An arginine projects from a loop of the target, a bacterial MbtH domain protein, and meets a cluster of acidic side chains on the starting design, a helical minibinder of 68 residues. All structures and effects on binding described here come from computation, not experiment.

Target sequence: MNELVQRLSEGEHPVEASLRPEKTATALKESIDRGYVHIKFTDTRGGTDLGVRLDREASNFNEADFEHQTGKVQLVGNLTLNYVKVRCIADIDLATLEGKGYLEPVEA

Starting binder sequence: GPPPLSEKAINIYYDEAVTMLVFYGVSPKKIASVARSIREEIKKNGSRMNQTIVFKIGEKYLDELEAQ

Predicted complex (target, then binder):
Amino acid sequence: MNELVQRLSEGEHPVEASLRPEKTATALKESIDRGYVHIKFTDTRGGTDLGVRLDREASNFNEADFEHQTGKVQLVGNLTLNYVKVRCIADIDLATLEGKGYLEPVEA
Amino acid sequence: GPPPLSEKAINIYYDEAVTMLVFYGVSPKKIASVARSIREEIKKNGSRMNQTIVFKIGEKYLDELEAQ
């Protein structure tokens, strides 16, 4: 299995939401509404910025207040990293737009 | 410079960049208008390509197409 996939699948890693045009809770809400969110793993060389196809049914927004930028979201989604299908699970604090996350390789 | 990518690798990174454009609502016609440029940037990066560079390429072309 690819070393980066294996590394990001073991334990929890610091992440941040990669947002445009600015790093704001509004931009995160817009990304969630698009169903496609960029999550950056910050503890790799240069960071590892992943485009995640959001699984809304697996994600949790119950504690989110995007208007006041408080609470948190749990984002769950899918991508392929270095030829390995993976799920990404990330808990993001809305005040900082940072949190922790990990990958899970998906069985064929 | 960096070693060249295989055509398979180029196509994979191209498909990922296009996926970003699609999710941002870019029409197939507009995507087609930048397709060659996206492929050429992927080729120029060669073996340095990774997911972060794919995101940067997608972001650049989103900005370019929004400026039209």
């Amino acid at each position: 299995m690819n070393e980066l996939v294996q590394r990001l699948s073991e334990g929890e890693h610091p992440v941040e939401a990669s947002l445009r045009p600015e790093k704001t809770a509004t931009a995160l809400k817009e990304s969630i509404d698009r169903g496609y969110v960029h999550i950056k793993f910050t503890d790799t060389r240069g960071g590892t910025d992943l485009g995640v196809r959001l699984d809304r049914e697996a994600s949790n927004f119950n504690e989110a207040d995007f208007e006041h930028q408080t609470g948190k979201v749990q984002l769950v989604g899918n991508l392929t990293l270095n030829y390995v299908k993976v799920r990404c699970i990330a808990d993001i604090d809305l005040a900082t737009l940072e949190g922790k996350g990990y990958l899970e390789p998906v069985e064929a | 410079g960096p070693p060249p990518l295989s055509e398979k690798a180029i196509n994979i990174y191209y498909d990922e960049a296009v996926t970003m454009l699609v999710f941002y609502g870019v029409s197939p016609k507009k995507i087609a208008s930048v397709a060659r440029s996206i492929r050429e940037e992927i080729k120029k990066n060669g073996s340095r390509m990774n997911q972060t560079i794919v995101f940067k390429i997608g972001e650049k072309y989103l900005d370019e197409l929004e400026a039209q």

This arginine, target R20, faces binder helix 3, which also reaches target D49 and L50. Helix 1 lies against target Y36, H38 and Y83. Each mutant is compared with the parent sequence, the best design up to that point.

## Mutant L62F

L62F is predicted to bind more weakly. On helix 3, leucine rests against target R20, whereas the phenylalanine mutant cannot be placed reliably. A rigid ring may fit less easily beside the arginine, and leucine is retained.

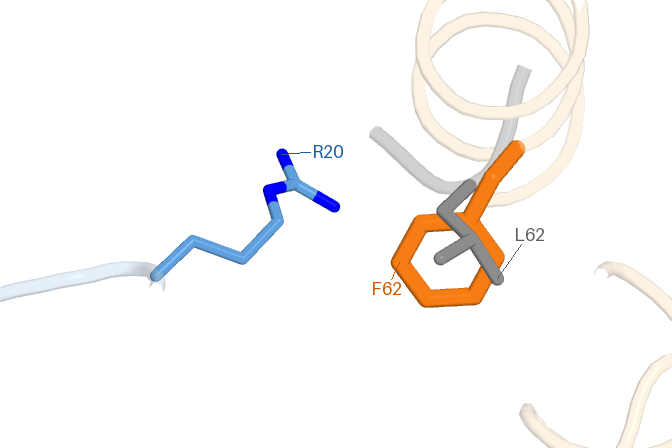
L62F is shown beside target R20, with the old side chain in gray, the new one in orange and the target in blue. Dashes in these pictures mark polar contacts in a single prediction; the text counts only contacts that most of the models share.

## Mutant A9Y/T52K/E66Y

The combination A9Y/T52K/E66Y is predicted to be deleterious. In the parent sequence, A9 on helix 1 grazes target Y83; on helix 3, T52 hydrogen-bonds to the backbone of target G47 and D49, and E66 forms a salt bridge with target R20. Losing either polar interaction could be costly, but the mutant's pose is uncertain and the effects cannot be separated.

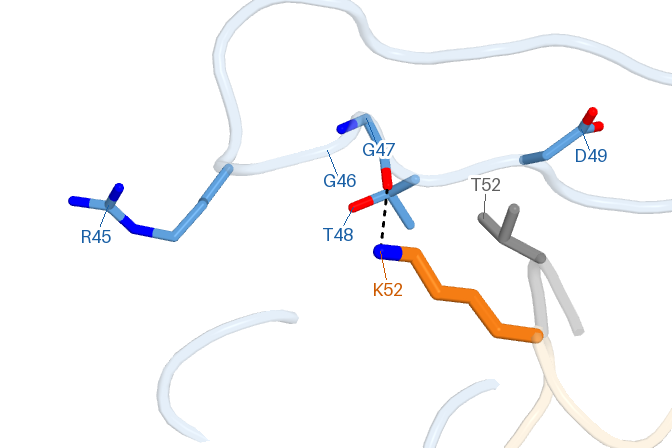
T52K is shown with the target segment from R45 to D49.

## Mutant M20K

With M20K, the design is predicted to bind more weakly. Like methionine, lysine at this helix 1 position lies against target Y36 and H38. Binder T19 and Y24 gain hydrogen bonds to target R53 and R34, respectively, but Y24 leaves target Y36 and binder T52 loses its bond to target D49. The aromatic patch may prefer an uncharged partner.

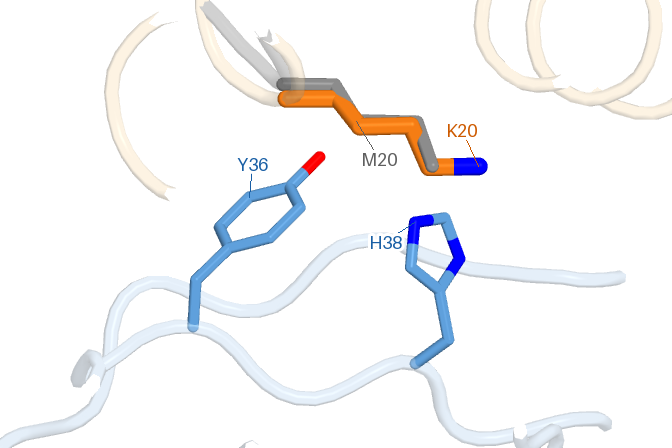
M20K is shown against target Y36 and H38.

## Mutant F23Y/E59K/L62K

F23Y/E59K/L62K is predicted to be strongly deleterious. F23 on helix 1 originally contacts target G35, Y36 and R53, while E59 and L62 on helix 3 meet target R20, the glutamate through a salt bridge. No dependable complex emerges for the mutant. Repulsion between the lysines and the arginine is plausible, although no replacement is isolated.

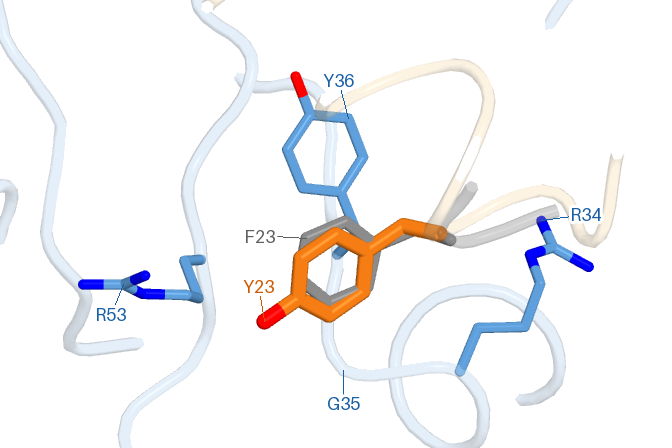
F23Y appears with target R34, G35, Y36 and R53.

## Mutant T19Y

Weaker binding is predicted for T19Y. The helix 1 threonine only brushes target Y36 and R53. There may be too little room for a tyrosine ring, but the mutant model is too uncertain to show this.

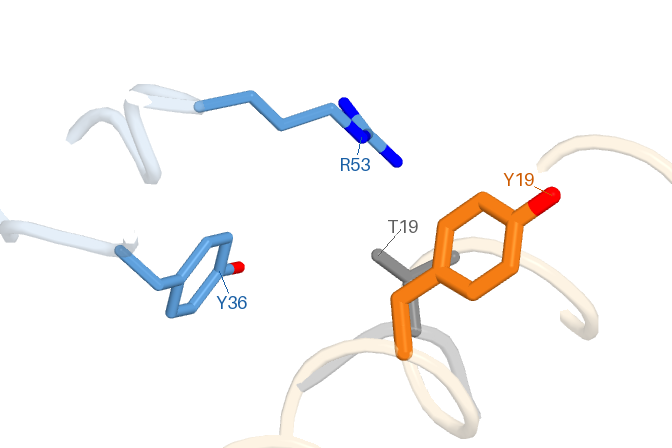
T19Y is drawn near target Y36 and R53.

## Mutant E16I

The replacement E16I is predicted to be deleterious. This helix 1 glutamate makes only marginal contact with target R53 and T80, and the mutant has no reliable pose. Isoleucine may forfeit a longer-range attraction to the arginine.

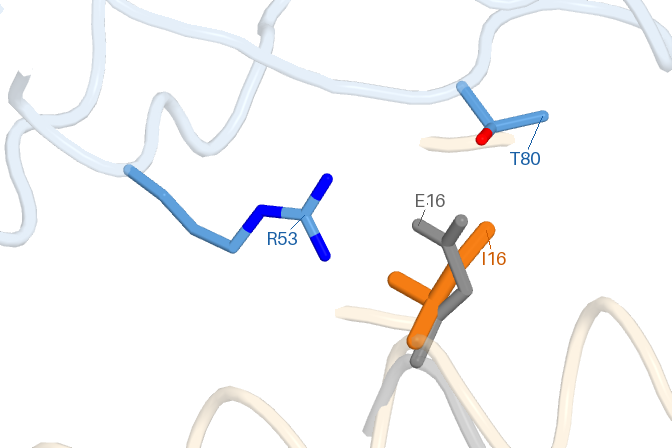
E16I is shown with target R53 and T80.

## Mutant Y24M

Y24M is predicted to bind much more weakly. Tyrosine on helix 1 lies against target R34 and Y36, and with methionine the binder's placement becomes uncertain. A flat aromatic ring probably suits these neighbors better than a flexible chain. The starting design remains the parent sequence.

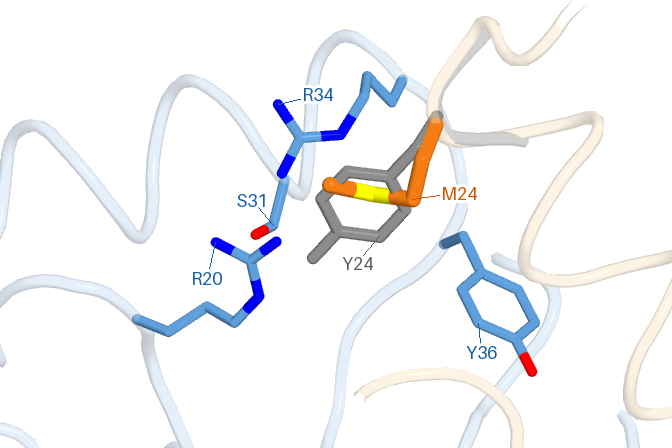
Y24M appears among target R20, S31, R34 and Y36.

## Mutant F23Y/K44A/F55W

F23Y/K44A/F55W is predicted to bind more tightly and becomes the parent sequence. Y23 keeps the contacts with target G35, Y36 and R53, while position 44 on helix 2 has no stable target contact before or after. On helix 3, W55 preserves packing against target S18, H38 and D49 and also reaches R20. The larger ring is a plausible contributor, but credit cannot be assigned to one replacement.

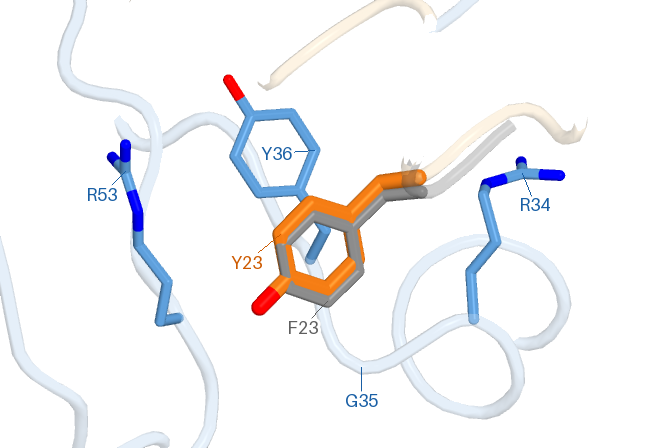
F23Y is drawn beside target R34, G35, Y36 and R53.

## Mutant Y24D

A strongly deleterious effect is predicted for Y24D. The tyrosine now touches target R20 as well as R34 and Y36, and the aspartate mutant yields no trustworthy complex. Together with Y24M, this suggests a need for a broad ring that even a charge complementary to the arginines cannot meet.

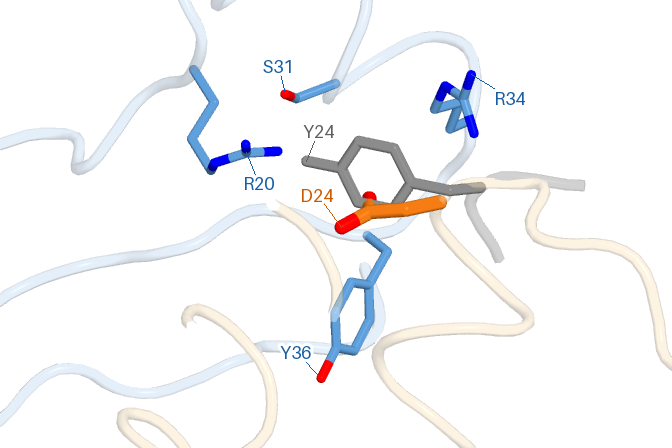
Y24D is shown among target R20, S31, R34 and Y36.

## Mutant D63A

D63A is predicted to be beneficial and is carried forward. Aspartate on helix 3 forms a salt bridge with target R20, which alanine scarcely reaches, and binder T52 also loses its packing against target D49. These losses do not explain the gain. Alanine's greater helix propensity, or less charge crowding beside binder E59 and E66, may compensate.

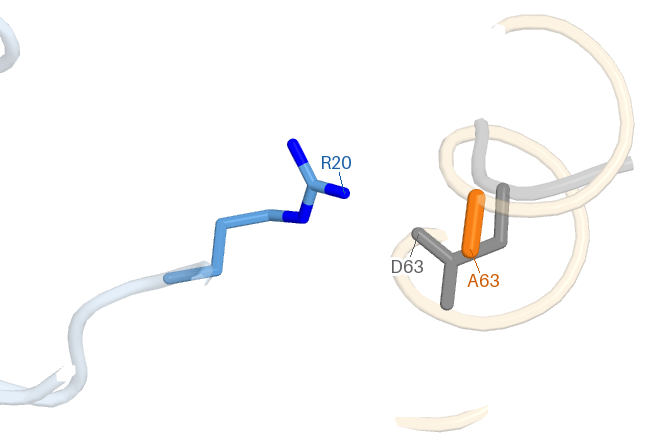
D63A is shown next to target R20.

## Mutant E66Y

With E66Y alone, the design is predicted to bind much more weakly. The replacement removes a salt bridge to target R20 and leaves the binding mode unresolved. Given the result for D63A, the acidic groups around this arginine appear unequal in value.

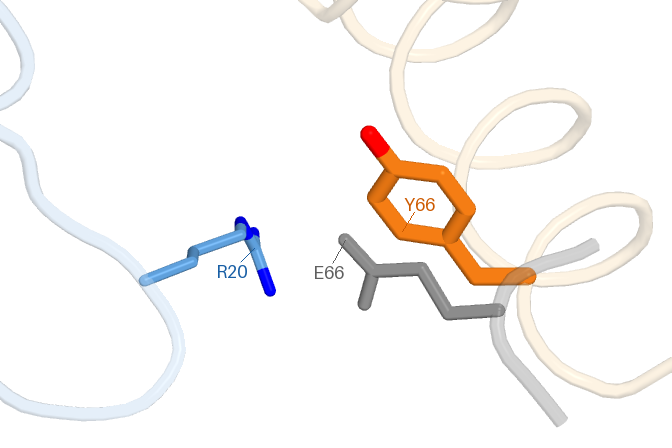
E66Y is drawn with target R20.

## Mutant Q51R

Q51R is predicted to be strongly deleterious. Glutamine on helix 3 sits against target L50, whereas the mutant cannot be positioned with confidence. A longer, charged side chain may be hard to accommodate beside that leucine.

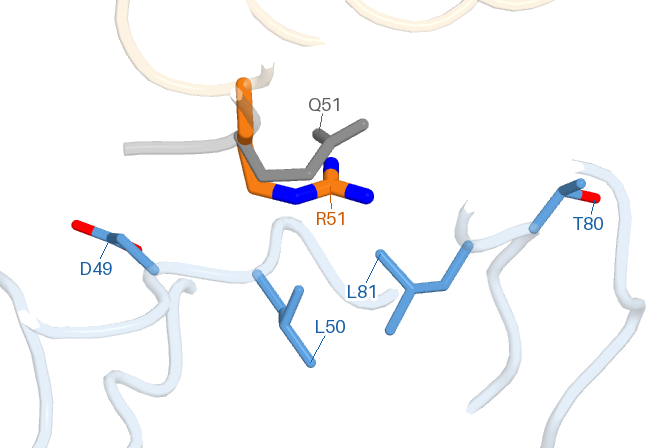
Q51R appears with target D49, L50, T80 and L81.

## Mutant A63G

The replacement A63G is predicted to be neutral, so alanine stays. Both residues make only glancing contact with target R20, although binder W55 loses its packing against that arginine in the mutant. Because glycine favors helices poorly, relief of charge crowding now seems a better explanation for D63A than helix propensity.

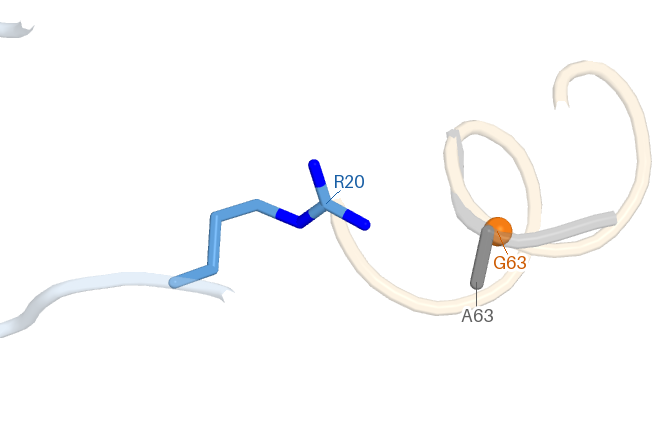
A63G is shown near target R20.

## Mutant Y23F/W55L/E66L

Much weaker binding is predicted for Y23F/W55L/E66L. F23 still contacts target Y36 and R53 and adds G35. L55 keeps target D49 and gains L50 but gives up S18, L19, R20 and H38, while L66 cannot form the salt bridge to target R20. Contacts along helix 1 also shift. Reduced engagement of the arginine's loop may be responsible, though the individual effects are unresolved.

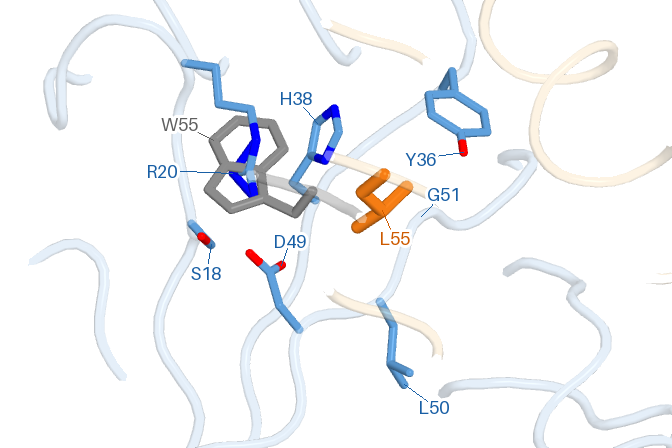
W55L is shown with nearby target residues, including S18, R20, H38, D49 and L50.

## Mutant Q51H

Q51H is predicted to bind much more weakly. Histidine retains the contact with target L50 and adds L81, so the contacts offer no clear explanation. As with arginine, its shape or hydrogen-bonding pattern may suit the site less well than glutamine's amide.

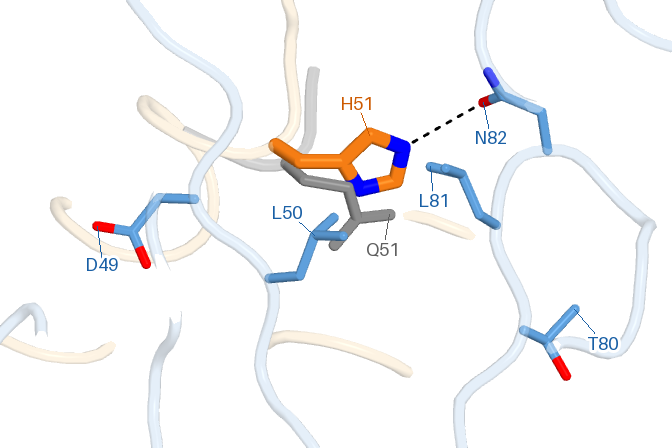
Q51H is drawn with target D49, L50, T80, L81 and N82.

## Mutant W55T

The replacement W55T is predicted to be strongly deleterious. Tryptophan spans target S18, L19, R20, H38 and D49, of which threonine reaches only H38. Binder K8 and Y24 also lose contact with target Y83 and R20, respectively. A small side chain apparently cannot cover this surface.

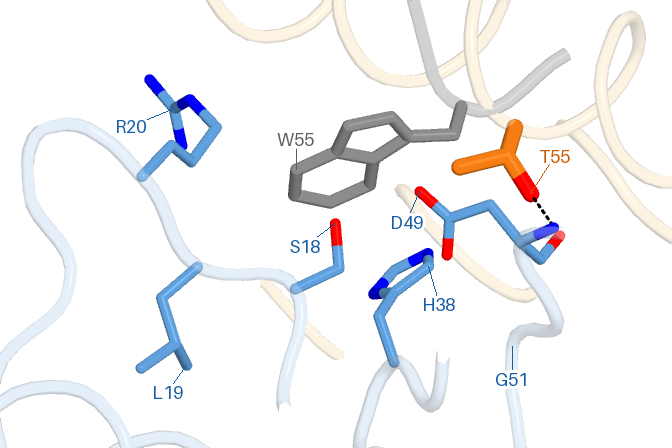
W55T appears with target S18, L19, R20, H38, D49 and G51.

## Mutant I12M

I12M is predicted to bind more tightly and is kept. Both side chains extend from helix 1 onto target Y83, so no new partner explains the gain. Unbranched, flexible methionine may adapt better to the ring.

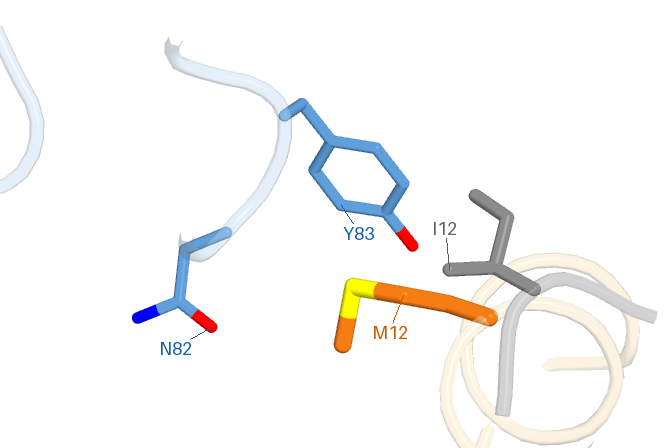
I12M is shown beside target N82 and Y83.

## What the predictions favor

The best design overall carries I12M/F23Y/K44A/F55W/D63A. Its interface is modelled with confidence, and it is predicted to bind much more tightly than the starting design.

Final binder sequence: GPPPLSEKAINMYYDEAVTMLVYYGVSPKKIASVARSIREEIKANGSRMNQTIVWKIGEKYLAELEAQ

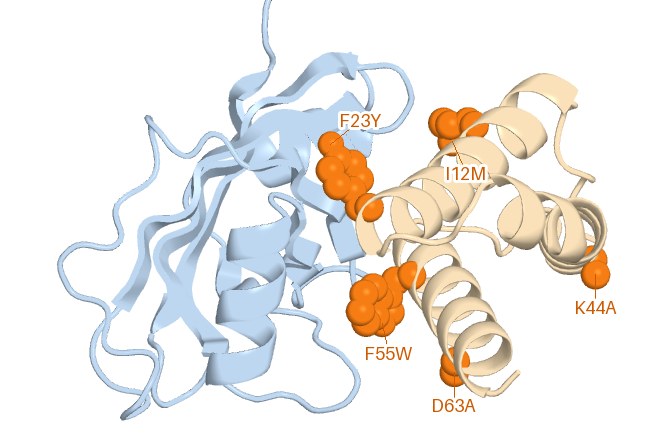
The final complex is shown with the target in pale blue, the binder in pale orange and the side chains that differ from the start as orange spheres.

Around target R20, the predictions favor a large aromatic residue at binder position 55, leucine at 62 and glutamates at 59 and 66, although position 59 is never tested alone. Position 63 does better small and uncharged than acidic. Elsewhere on helix 3, glutamine is preferred at 51, against target L50 and L81, and T52 supplies hydrogen bonds to the backbone of target G46, G47 and D49.

On helix 1, the predictions favor covering target Y36 with a compact T19, an uncharged M20 and rings at 23 and 24, with the tyrosine at 24 especially sensitive to replacement. Methionine at 12 suits target Y83, and glutamate at 16 pairs with target R53 in the final model. They argue against shrinking positions 24 or 55, adding rings at 19 or 62, placing arginine or histidine at 51, introducing lysine at 20, and removing the negative charge at 16 or 66.